The most distinctive residue at this binding site is a phenylalanine that the target holds out on one of its helices. Four side chains of the starting binder gather around it, three of them aromatic. The target is the N-terminal domain of a DsbC/G-type disulphide bond isomerase from the bacterium Dyella, and the binder is a small helical protein of 69 residues. The structures and binding effects described here were all calculated; none was measured in a laboratory. Whether any of these designs really binds is unknown.

Target sequence: MRRRNTMLHALTLFLAFSGAAAAASPTPCDGVDRHLTDSQKAQWAAPIAKQFGVAKVDVLQSFAYGHWRIVYAATHETDEVFLFYAGDPTTSRYVTLWGGAAMEDEEAEIRAWALKDAPGIPERLAACFAWHVSKHRDM

Starting binder sequence: MYDVENVTLEEFVEFFEEFEELKDSLSEEERREYRRQLHKYFRVLHRRLRDKNPEDFAELVRLYKKLIQ

In silico complex, binder last:
């Protein structure tokens, strides 16, 4: 095997890694998993409704990072709520929640609240939530 | 205003009843501030009560249902 051939393969690998590493995160939610399937919505609705104390819920959004998940739910009887889980909503109970409006200038305060009231929440997920709820709440 | 971290269900009920009594005479800004404070109390109490006292938890949720609009 000739050393000239290895140099060409090394450049190809370096460019691939550089491409992935060069992307700047445009938001605090970069890397937070927002995927939510119809199966998850169906699976989580009854446990969440029971936990919160309402007849039924619709699961609207999910924000997952590490072992943590924030579920946004319509209760149809209250303001919509963000429920903070340190695990699966079907086998665990939310540790805290957020309901009601958030002001645009409350982002730093809400991030600090999440870190305090949901002990162990990843900083990325707390930052994502605070940014989303205060400035980028797309319902 | 009650200390948020140490608020009791009784204090929450008292504050909620004050809001209900006054809300038609309050400005929009004042109503918004009452609602913001009620949400703060709710978050603390809901976490504290959910798995500990079914009757108090149910009462807390019942009052929170009235806060919508």
């Amino acid at each position: 095997m000739r050393r000239r051939n290895t140099m060409l393969h090394a450049l190809t690998l370096f460019l691939a890694f550089s491409g992935a590493a060069a992307a700047a995160s445009p938001t605090p939610c970069d890397g937070v998993d927002r995927h939510l399937t119809d199966s998850q919505k169906a699976q989580w609705a009854a446990p969440i409704a029971k936990q919160f104390g309402v007849a039924k819920v619709d699961v609207l959004q999910s924000f997952a990072y590490g072992h943590w998940r924030i579920v946004y739910a319509a209760t149809h009887e209250t303001d919509e709520v963000f429920l903070f889980y340190a695990g699966d909503p079907t086998t665990s109970r939310y540790v805290t929640l957020w309901g009601g409006a958030a002001m645009e200038d409350e982002e730093a305060e809400i991030r600090a609240w999440a870190l305090k009231d949901a002990p162990g929440i990843p900083e990325r997920l707390a930052a994502c939530f605070a940014w989303h709820v205060s400035k980028h709440r797309d319902m | 205003m009650y200390d948020v971290e140490n608020v009791t269900l009784e204090e929450f009920v008292e504050f909620f009843e004050e809001f209900e009594e006054l809300k038609d005479s309050l400005s929009e800004e004042e109503r918004r501030e009452y609602r913001r404070q009620l949400h703060k109390y709710f978050r603390v109490l809901h976490r504290r009560l959910r798995d500990k006292n079914p009757e108090d938890f149910a009462e807390l949720v019942r009052l929170y249902k009235k806060l919508i609009q």

That phenylalanine is target Phe52. In the starting model it was packed against binder Phe42 and His46 on helix 2, and Phe57 and Tyr64 on helix 3. Around it the surface changed character. Target strand residues Tyr94 and Leu97, with Trp98 and Trp113 close by, offered a largely nonpolar patch to helix 2. Target Arg93 brought a positive charge near the loop that follows helix 2, where binder Asp51 paired with it. At the other edge, target Glu77 and Asp79 brought negative charge, and binder Lys65 formed a salt bridge with Glu77. Binder His39 hydrogen-bonded to target Asp79 and to the backbone of target Gly99.

Each design below carried one change to the best design so far, beginning with the starting binder.

## Design 1: Arg47Met

Arg47 sat on helix 2 of the binder, where it formed a salt bridge with target Asp117. The change to methionine gave up the charge but kept a long, flexible side chain.

The change was predicted to boost binding, and this design became the best design so far. Met47 lay against target Tyr94, Val95 and Thr96, and elsewhere binder Arg32 came to rest on target Met103. A likely reason is that a nonpolar side chain suited this stretch of strand better than a charged one, even at the cost of a salt bridge.

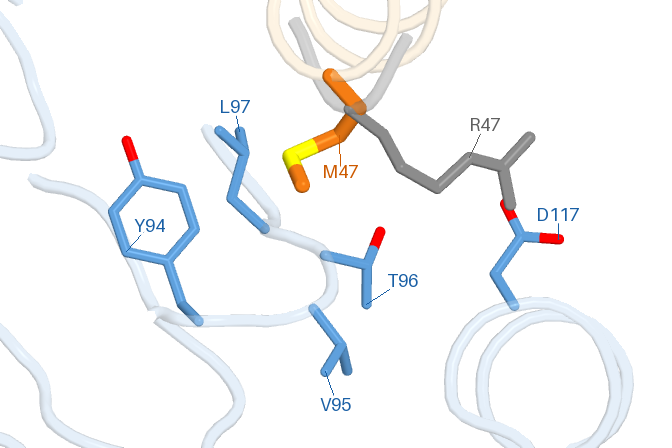
Close-up of Arg47Met with target Tyr94, Val95, Thr96, Leu97 and Asp117; the old side chain is gray, the new one orange and the target's residues blue. In every panel, a dashed line is a polar contact in that particular model; the text goes by what most predictions agree on, which may be fewer bonds.

## Design 2: Arg50Gln

Arg50 lay in the loop after helix 2. Its side chain rested on target Arg93, a residue of the same charge, and hydrogen-bonded to the backbone of target Tyr94. Glutamine is shorter and neutral, so the change removed the like charge while leaving a polar group.

Predicted binding was weaker, and the best design so far kept its arginine. Gln50 made only marginal contact with target Gln51, Arg93 and Tyr94. The loss of the hydrogen bond and the packing probably outweighed any relief from the two like charges.

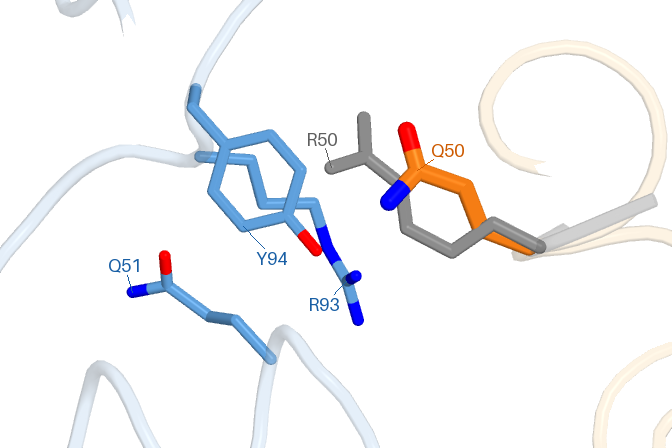
Close-up of Arg50Gln with target Gln51, Arg93 and Tyr94.

## Design 3: Arg50Asp

The same loop position was changed again, this time to aspartate. The starting point was as before: Arg50 against target Arg93, with a hydrogen bond to the backbone of Tyr94. Aspartate is short and reverses the charge.

This change was expected to help, and the design became the best design so far. Asp50 formed a salt bridge with target Arg93 and packed against it. The neighboring contacts shifted too. The backbone of binder His46 gained a hydrogen bond to Arg93, and Met47 now touched Arg93, while binder Asp51 lost its own salt bridge there and Arg43 lost its contact with target Trp98. The simplest inference is that opposite charges now met where like charges had been.

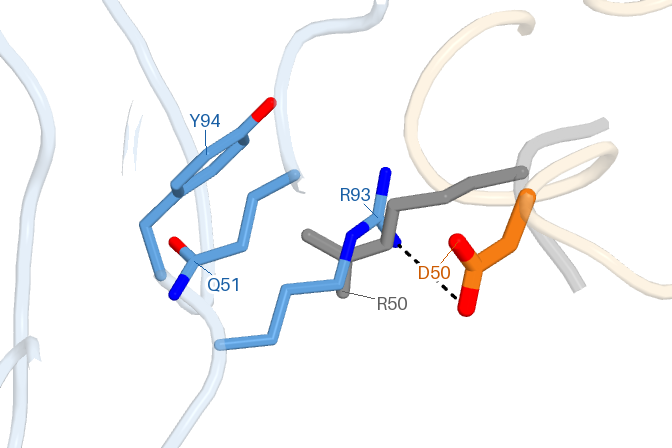
Close-up of Arg50Asp with target Gln51, Arg93 and Tyr94.

## Design 4: Arg43Val

Arg43, near the middle of helix 2, packed on target Leu97 and Trp113. Valine is nonpolar, like much of this patch, but it is much shorter and carries no charge.

The change was predicted to destabilize the complex severely, so Arg43 stayed. The model gave no trustworthy placement of the valine variant on the target, so its new contacts cannot be read. Valine may simply have been too short to cover the surface that arginine had covered.

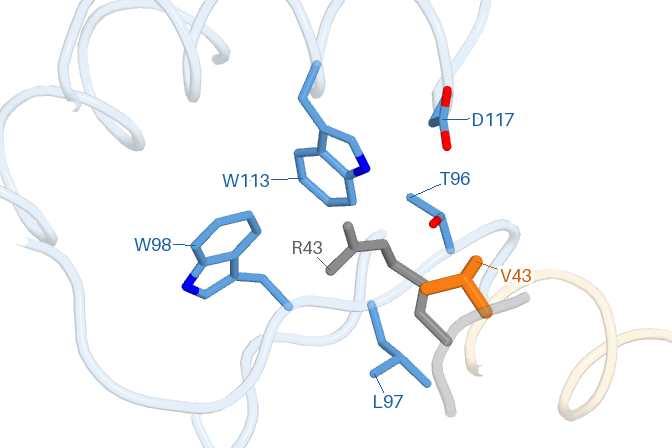
Close-up of Arg43Val with target Thr96, Leu97, Trp98, Trp113 and Asp117.

## Design 5: Lys65Asp

Lys65 was on helix 3 of the binder. It packed on target Glu77 and Thr78 and formed a salt bridge with Glu77. The change to aspartate shortened the side chain and turned its charge from positive to negative.

Predicted binding was far weaker, and the best design so far was unchanged. Asp65 touched target His76 instead. Other contacts went as well: binder His39 lost its packing on target Asp79 and its hydrogen bond to the backbone of Gly99, and binder Tyr64 no longer packed on Thr78. A negative side chain close to an acidic part of the target probably replaced attraction with repulsion.

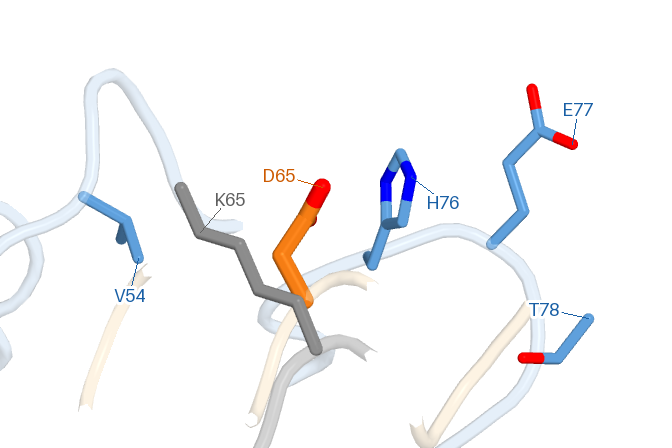
Close-up of Lys65Asp with target Val54, His76, Glu77 and Thr78.

## Design 6: Arg43Glu

This design returned to position 43, where Arg43 still packed on target Leu97 and Trp113. Glutamate keeps a fairly long polar side chain but has the opposite charge.

The change was expected to hurt binding badly, and Arg43 was retained. Glu43 was not short of contacts. It packed on target Leu97 and Trp98 and hydrogen-bonded to the backbone of Gly99, and Met47 gained a contact with Leu97. On the other side, the contact with Trp113 was gone, and His46 no longer packed on Leu97. The reversed charge is a plausible cause, though the contacts alone do not explain so large a drop.

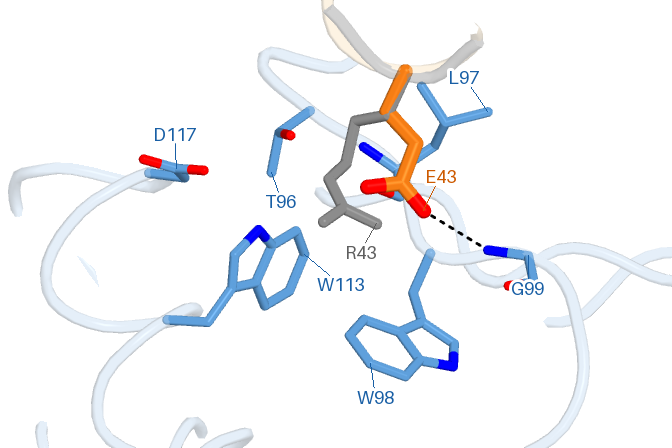
Close-up of Arg43Glu with target Thr96, Leu97, Trp98, Gly99, Trp113 and Asp117.

## Design 7: His46Ile

His46, on helix 2, was one of the busiest residues of the interface. Its side chain packed on target Phe52, Tyr94 and Leu97 and hydrogen-bonded to Tyr94, while its backbone hydrogen-bonded to target Arg93. Isoleucine is nonpolar and branched, with no ring and no hydrogen-bonding group.

A steep fall in binding was predicted, and the histidine stayed in the best design so far. No dependable pose emerged, so the contacts of Ile46 are unknown. One possible reason is that isoleucine could not replace the hydrogen bond to Tyr94.

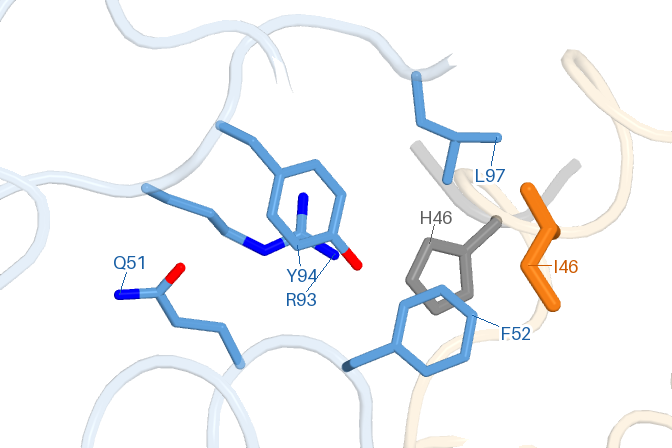
Close-up of His46Ile with target Gln51, Phe52, Arg93, Tyr94 and Leu97.

## Design 8: Met47Gln

Met47, the residue introduced in the first design, now packed on target Arg93, Tyr94, Val95 and Thr96. Glutamine is close to methionine in length but is polar, which makes this a fairly clean comparison of character rather than size.

The change was predicted to diminish binding greatly, and Met47 was kept. Gln47 hydrogen-bonded to the backbone of target Tyr94 and Val95 and still packed on both, but it lost Arg93 and Thr96. Binder Arg43 gained a contact with target Trp98, while the backbone of His46 lost its hydrogen bond to Arg93. The new hydrogen bonds evidently did not compensate in the model, perhaps because a polar side chain pays a price for burial against this surface.

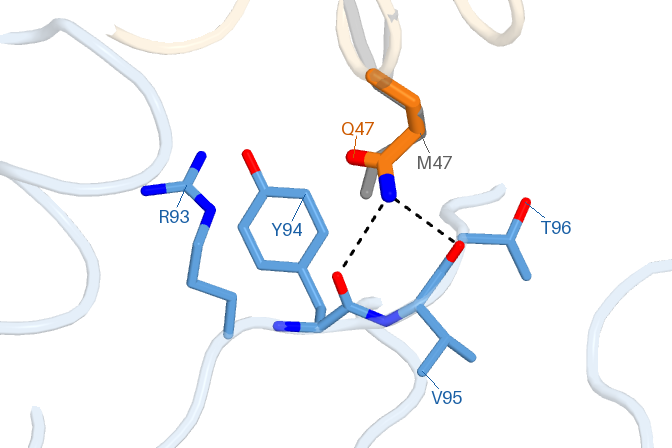
Close-up of Met47Gln with target Arg93, Tyr94, Val95 and Thr96.

## Design 9: Phe42Pro

Phe42, on helix 2, packed on target Phe52 and Leu97. The change replaced a large aromatic side chain with the small ring of proline, a residue that fits poorly inside helices.

The complex was predicted to be strongly destabilized, and the best design so far kept Phe42. The variant had no reliable modelled position on the target. The loss of the aromatic side chain and a disturbance of helix 2 are both likely contributors, and this single change cannot separate them.

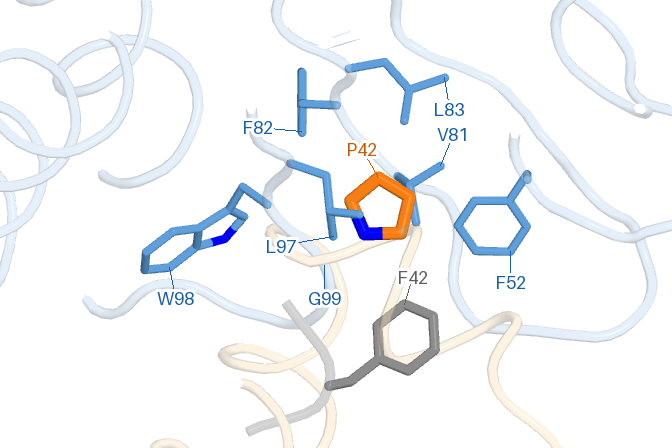
Phe42Pro, with the variant laid onto the earlier design's pose, alongside target Phe52, Val81, Phe82, Leu83, Leu97, Trp98 and Gly99.

## Design 10: Asp50Asn

Asp50, in the loop after helix 2, packed on target Arg93 and formed a salt bridge with it. Asparagine has nearly the same size and shape but no charge, so this change tested the charge almost alone.

Predicted binding was much weaker, and the aspartate remained. Asn50 still packed on Arg93 and made a hydrogen bond to it, yet the backbone hydrogen bond from binder His46 to Arg93 disappeared. With size nearly constant, the missing negative charge is the most likely reason.

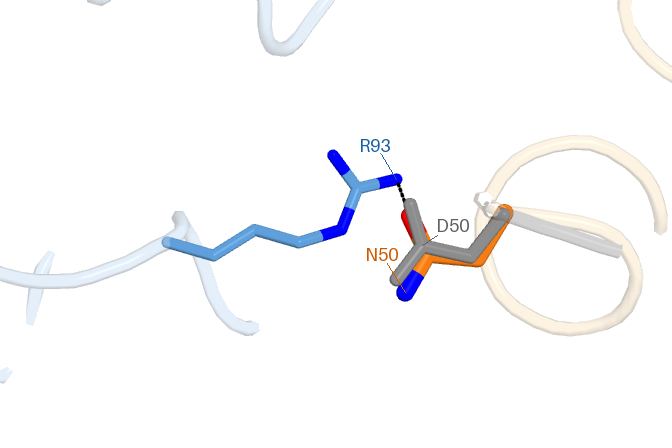
Close-up of Asp50Asn with target Arg93.

## Design 11: His46Phe

Position 46 came up again, with His46 still packed on target Phe52, Tyr94 and Leu97, hydrogen-bonded to Tyr94, and linked through its backbone to Arg93. Phenylalanine keeps an aromatic ring but is larger and cannot form the side-chain hydrogen bond.

The change was expected to hurt binding severely, leaving His46 in place. The model was not confident about where the variant sat, so no new contacts can be described. An aromatic ring by itself was apparently not enough here; the polar part of histidine seems to matter too.

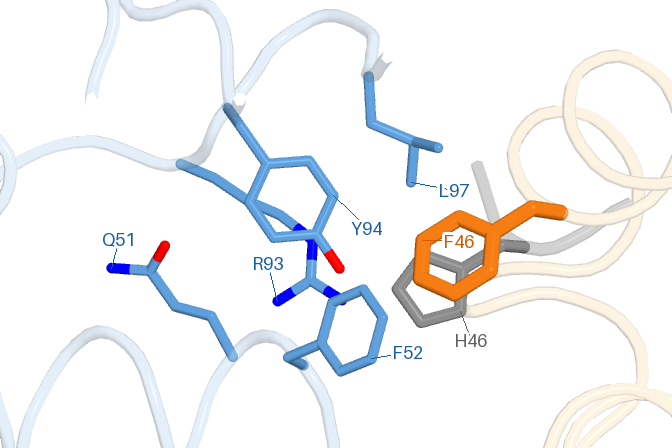
Close-up of His46Phe with target Gln51, Phe52, Arg93, Tyr94 and Leu97.

## Design 12: His46Gln

Here the same histidine, with the same contacts to target Phe52, Tyr94, Leu97 and Arg93, was changed to glutamine. This was the converse of the previous change: a polar side chain that can hydrogen-bond, but without a ring.

Binding was predicted to drop sharply, and the best design so far stood. Once more the model offered no pose worth interpreting. Polarity without the aromatic ring probably left the contacts with Phe52, Tyr94 and Leu97 poorly filled.

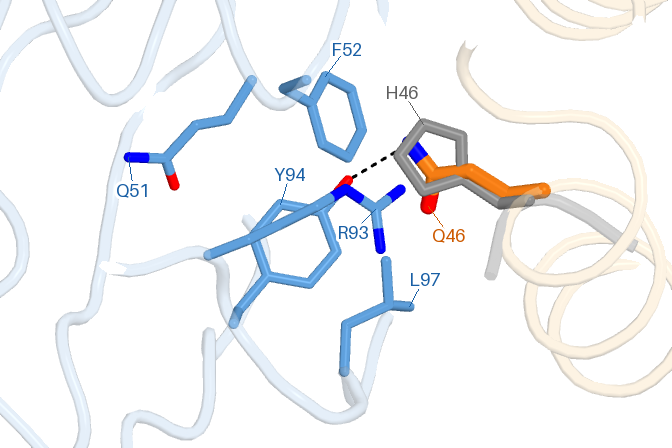
Close-up of His46Gln with target Gln51, Phe52, Arg93, Tyr94 and Leu97.

## Design 13: His46Glu

His46 was next changed to glutamate. The contacts at stake were again the packing on target Phe52, Tyr94 and Leu97, the hydrogen bond to Tyr94 and the backbone hydrogen bond to Arg93. Glutamate is about as long as glutamine but adds a negative charge.

The change was predicted to destabilize the complex by a wide margin, and His46 was carried forward. The placement of this variant was too uncertain to read. A charged side chain without a ring was probably a poor match for such a nonpolar, aromatic surrounding, even with Arg93 nearby.

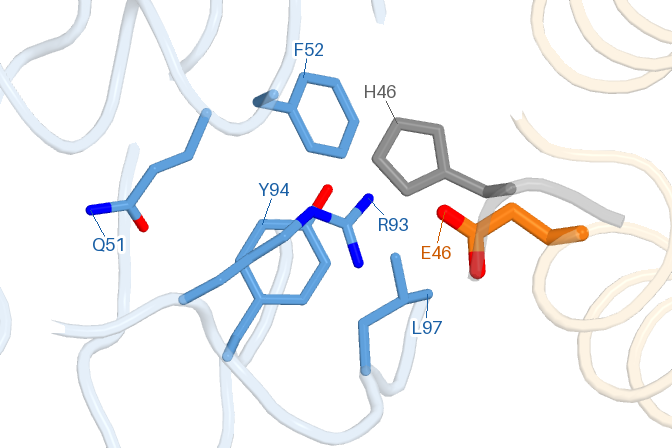
Close-up of His46Glu with target Gln51, Phe52, Arg93, Tyr94 and Leu97.

## Design 14: Arg43Trp

Arg43 still packed on target Leu97 and Trp113. Tryptophan offers a broad aromatic surface, which can stack well on other aromatic residues, but it is bulky, rigid and uncharged.

Much weaker binding was predicted, so the arginine stayed. There was no well-defined pose from which to read contacts. Tryptophan may have been too bulky or too rigid for the space, or the positive charge may have been missed; the model does not say which.

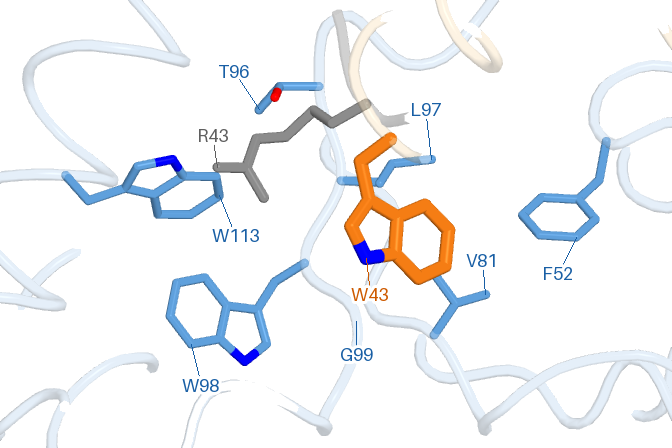
Close-up of Arg43Trp with target Phe52, Val81, Thr96, Leu97, Trp98, Gly99 and Trp113.

## Design 15: Tyr64Ile

Tyr64, on helix 3, packed on target Phe52 and Thr78. Isoleucine is nonpolar but smaller, and it has no aromatic ring.

The change was predicted to diminish binding heavily, and Tyr64 was kept. Ile64 held on to Thr78 but no longer touched Phe52. Losing contact with that central aromatic residue is the likeliest explanation.

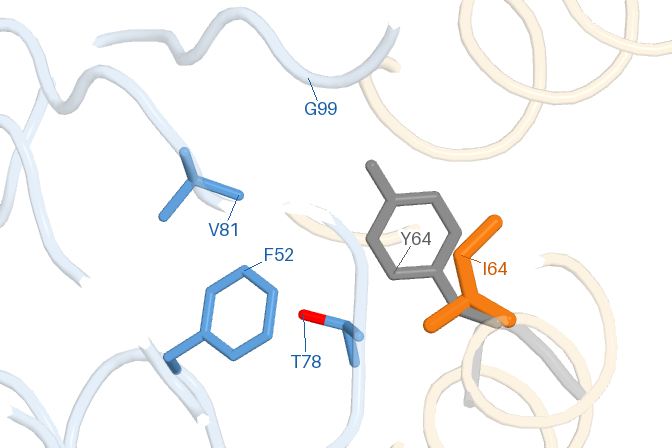
Close-up of Tyr64Ile with target Phe52, Thr78, Val81 and Gly99.

## Design 16: Met47Arg

This change put back the arginine of the starting binder at position 47, now beside Asp50 rather than Arg50. Met47 had been packing on target Arg93, Tyr94, Val95 and Thr96.

The reversal was expected to hurt greatly, and Met47 remained. Arg47 recovered its salt bridge with target Asp117 but lost the listed packing on the strand. Binder Arg43 gained a contact with Trp98, and the backbone of His46 lost its hydrogen bond to Arg93. As in the first design, the nonpolar contacts appeared to be worth more than the salt bridge.

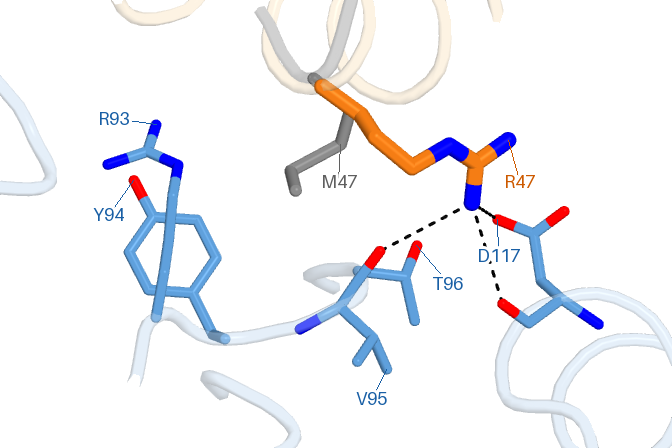
Close-up of Met47Arg with target Arg93, Tyr94, Val95, Thr96 and Asp117.

## Design 17: Ile68Lys

Ile68 was in the loop at the end of the binder, beyond helix 3, and packed on target Glu77, Thr78 and Asp79. Lysine is longer and brings a positive charge to this acidic edge.

Predicted binding was stronger, and this became the best design so far. Lys68 packed on Glu77 and Thr78, and the backbone of neighboring Gln69 gained a hydrogen bond to Asp79. No salt bridge from Lys68 appeared in the model, but a positive charge near two acidic residues is still a reasonable explanation.

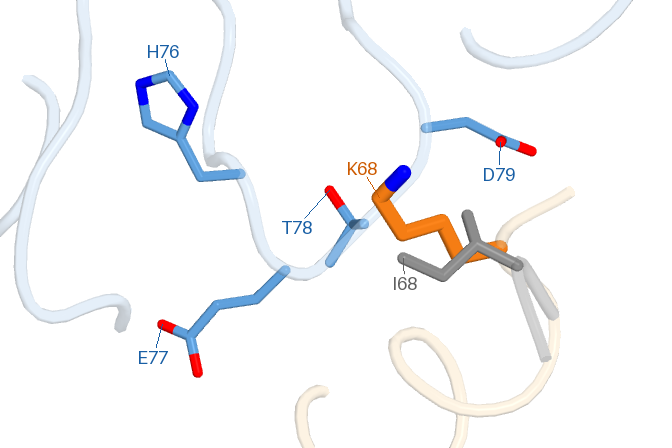
Close-up of Ile68Lys with target His76, Glu77, Thr78 and Asp79.

## Design 18: Leu67Ala

Leu67, near the end of helix 3, was at most a distant neighbor of target Asp79. Alanine keeps the position nonpolar but removes most of the side chain.

The change was predicted to destabilize the complex strongly, and Leu67 stayed. The variant had no clear pose on the target, and the contacts do not explain the result, since the leucine made so few. It may have helped to hold the binder's own helices together, a role that a list of interface contacts would not show.

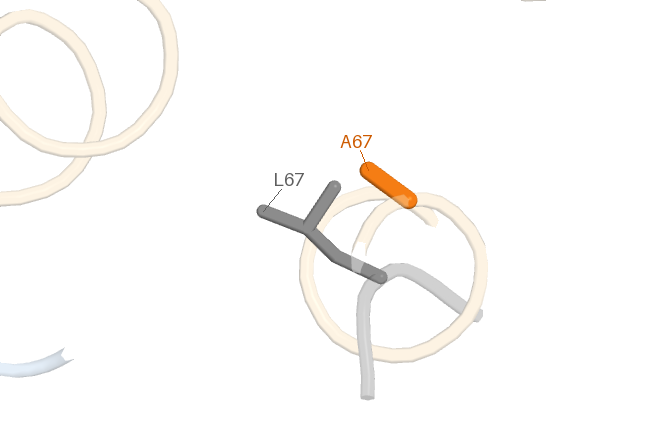
Close-up of Leu67Ala, where no target residue is close enough to be drawn.

## Design 19: Tyr64His

Tyr64 was again packed on target Phe52 and Thr78. Histidine keeps an aromatic ring, though a smaller and more polar one.

A large loss of binding was predicted, and the best design so far kept its tyrosine. His64 touched Thr78 but not Phe52, just as isoleucine had. Binder Arg43 gained a contact with Trp98, but the backbone hydrogen bonds from Met47 to Arg93 and from Gln69 to Asp79 were lost, as was the packing of Lys68 on Glu77. The smaller ring probably could not fill the space beside Phe52.

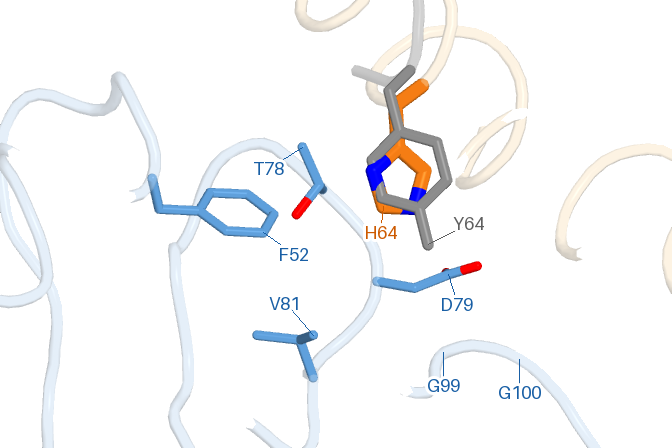
Close-up of Tyr64His with target Phe52, Thr78, Asp79, Val81, Gly99 and Gly100.

## The final design

The overall best was the design reached with Ile68Lys. It differed from the starting binder by three changes, Arg47Met, Arg50Asp and Ile68Lys, and its predicted binding was far stronger than the start's.

Final binder sequence: MYDVENVTLEEFVEFFEEFEELKDSLSEEERREYRRQLHKYFRVLHMRLDDKNPEDFAELVRLYKKLKQ

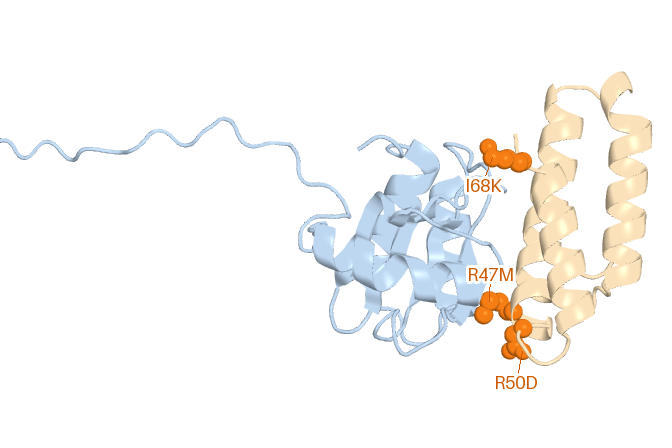
The whole final complex, with the target pale blue, the binder pale orange, and the side chains that differ from the start shown as orange spheres.

## What this target wants from a binder

The predictions favor a binder that surrounds target Phe52 with aromatic side chains. Tyr64 did better than isoleucine or histidine, and both replacements lost Phe52. Phe42 and Phe57 also packed there, though Phe42 was tested only against proline and Phe57 was never changed.

Position 46 favored histidine, which combines a ring with a polar group. Isoleucine, phenylalanine, glutamine and glutamate, each lacking part of that combination, were all predicted to be much worse. Position 43 favored arginine over valine, glutamate and tryptophan. A long, positively charged side chain is the common thread, but the model did not show clearly why.

Against the strand at target Tyr94, Val95 and Thr96, position 47 favored a long nonpolar side chain. Methionine was preferred to both glutamine and arginine, so polar groups are best avoided there, even those that gain a hydrogen bond or a salt bridge.

Charge mattered most at the edges. Facing target Arg93, position 50 favored aspartate; arginine, glutamine and asparagine were all predicted to be worse. Facing target Glu77 and Asp79, positive side chains were favored: Lys65 over aspartate, and Lys68 over isoleucine. Negative charge is best kept away from that side.

Finally, the predictions advise care with residues that hardly touch the target. Shortening Leu67 was expected to be very costly, perhaps because the binder's own fold depends on it.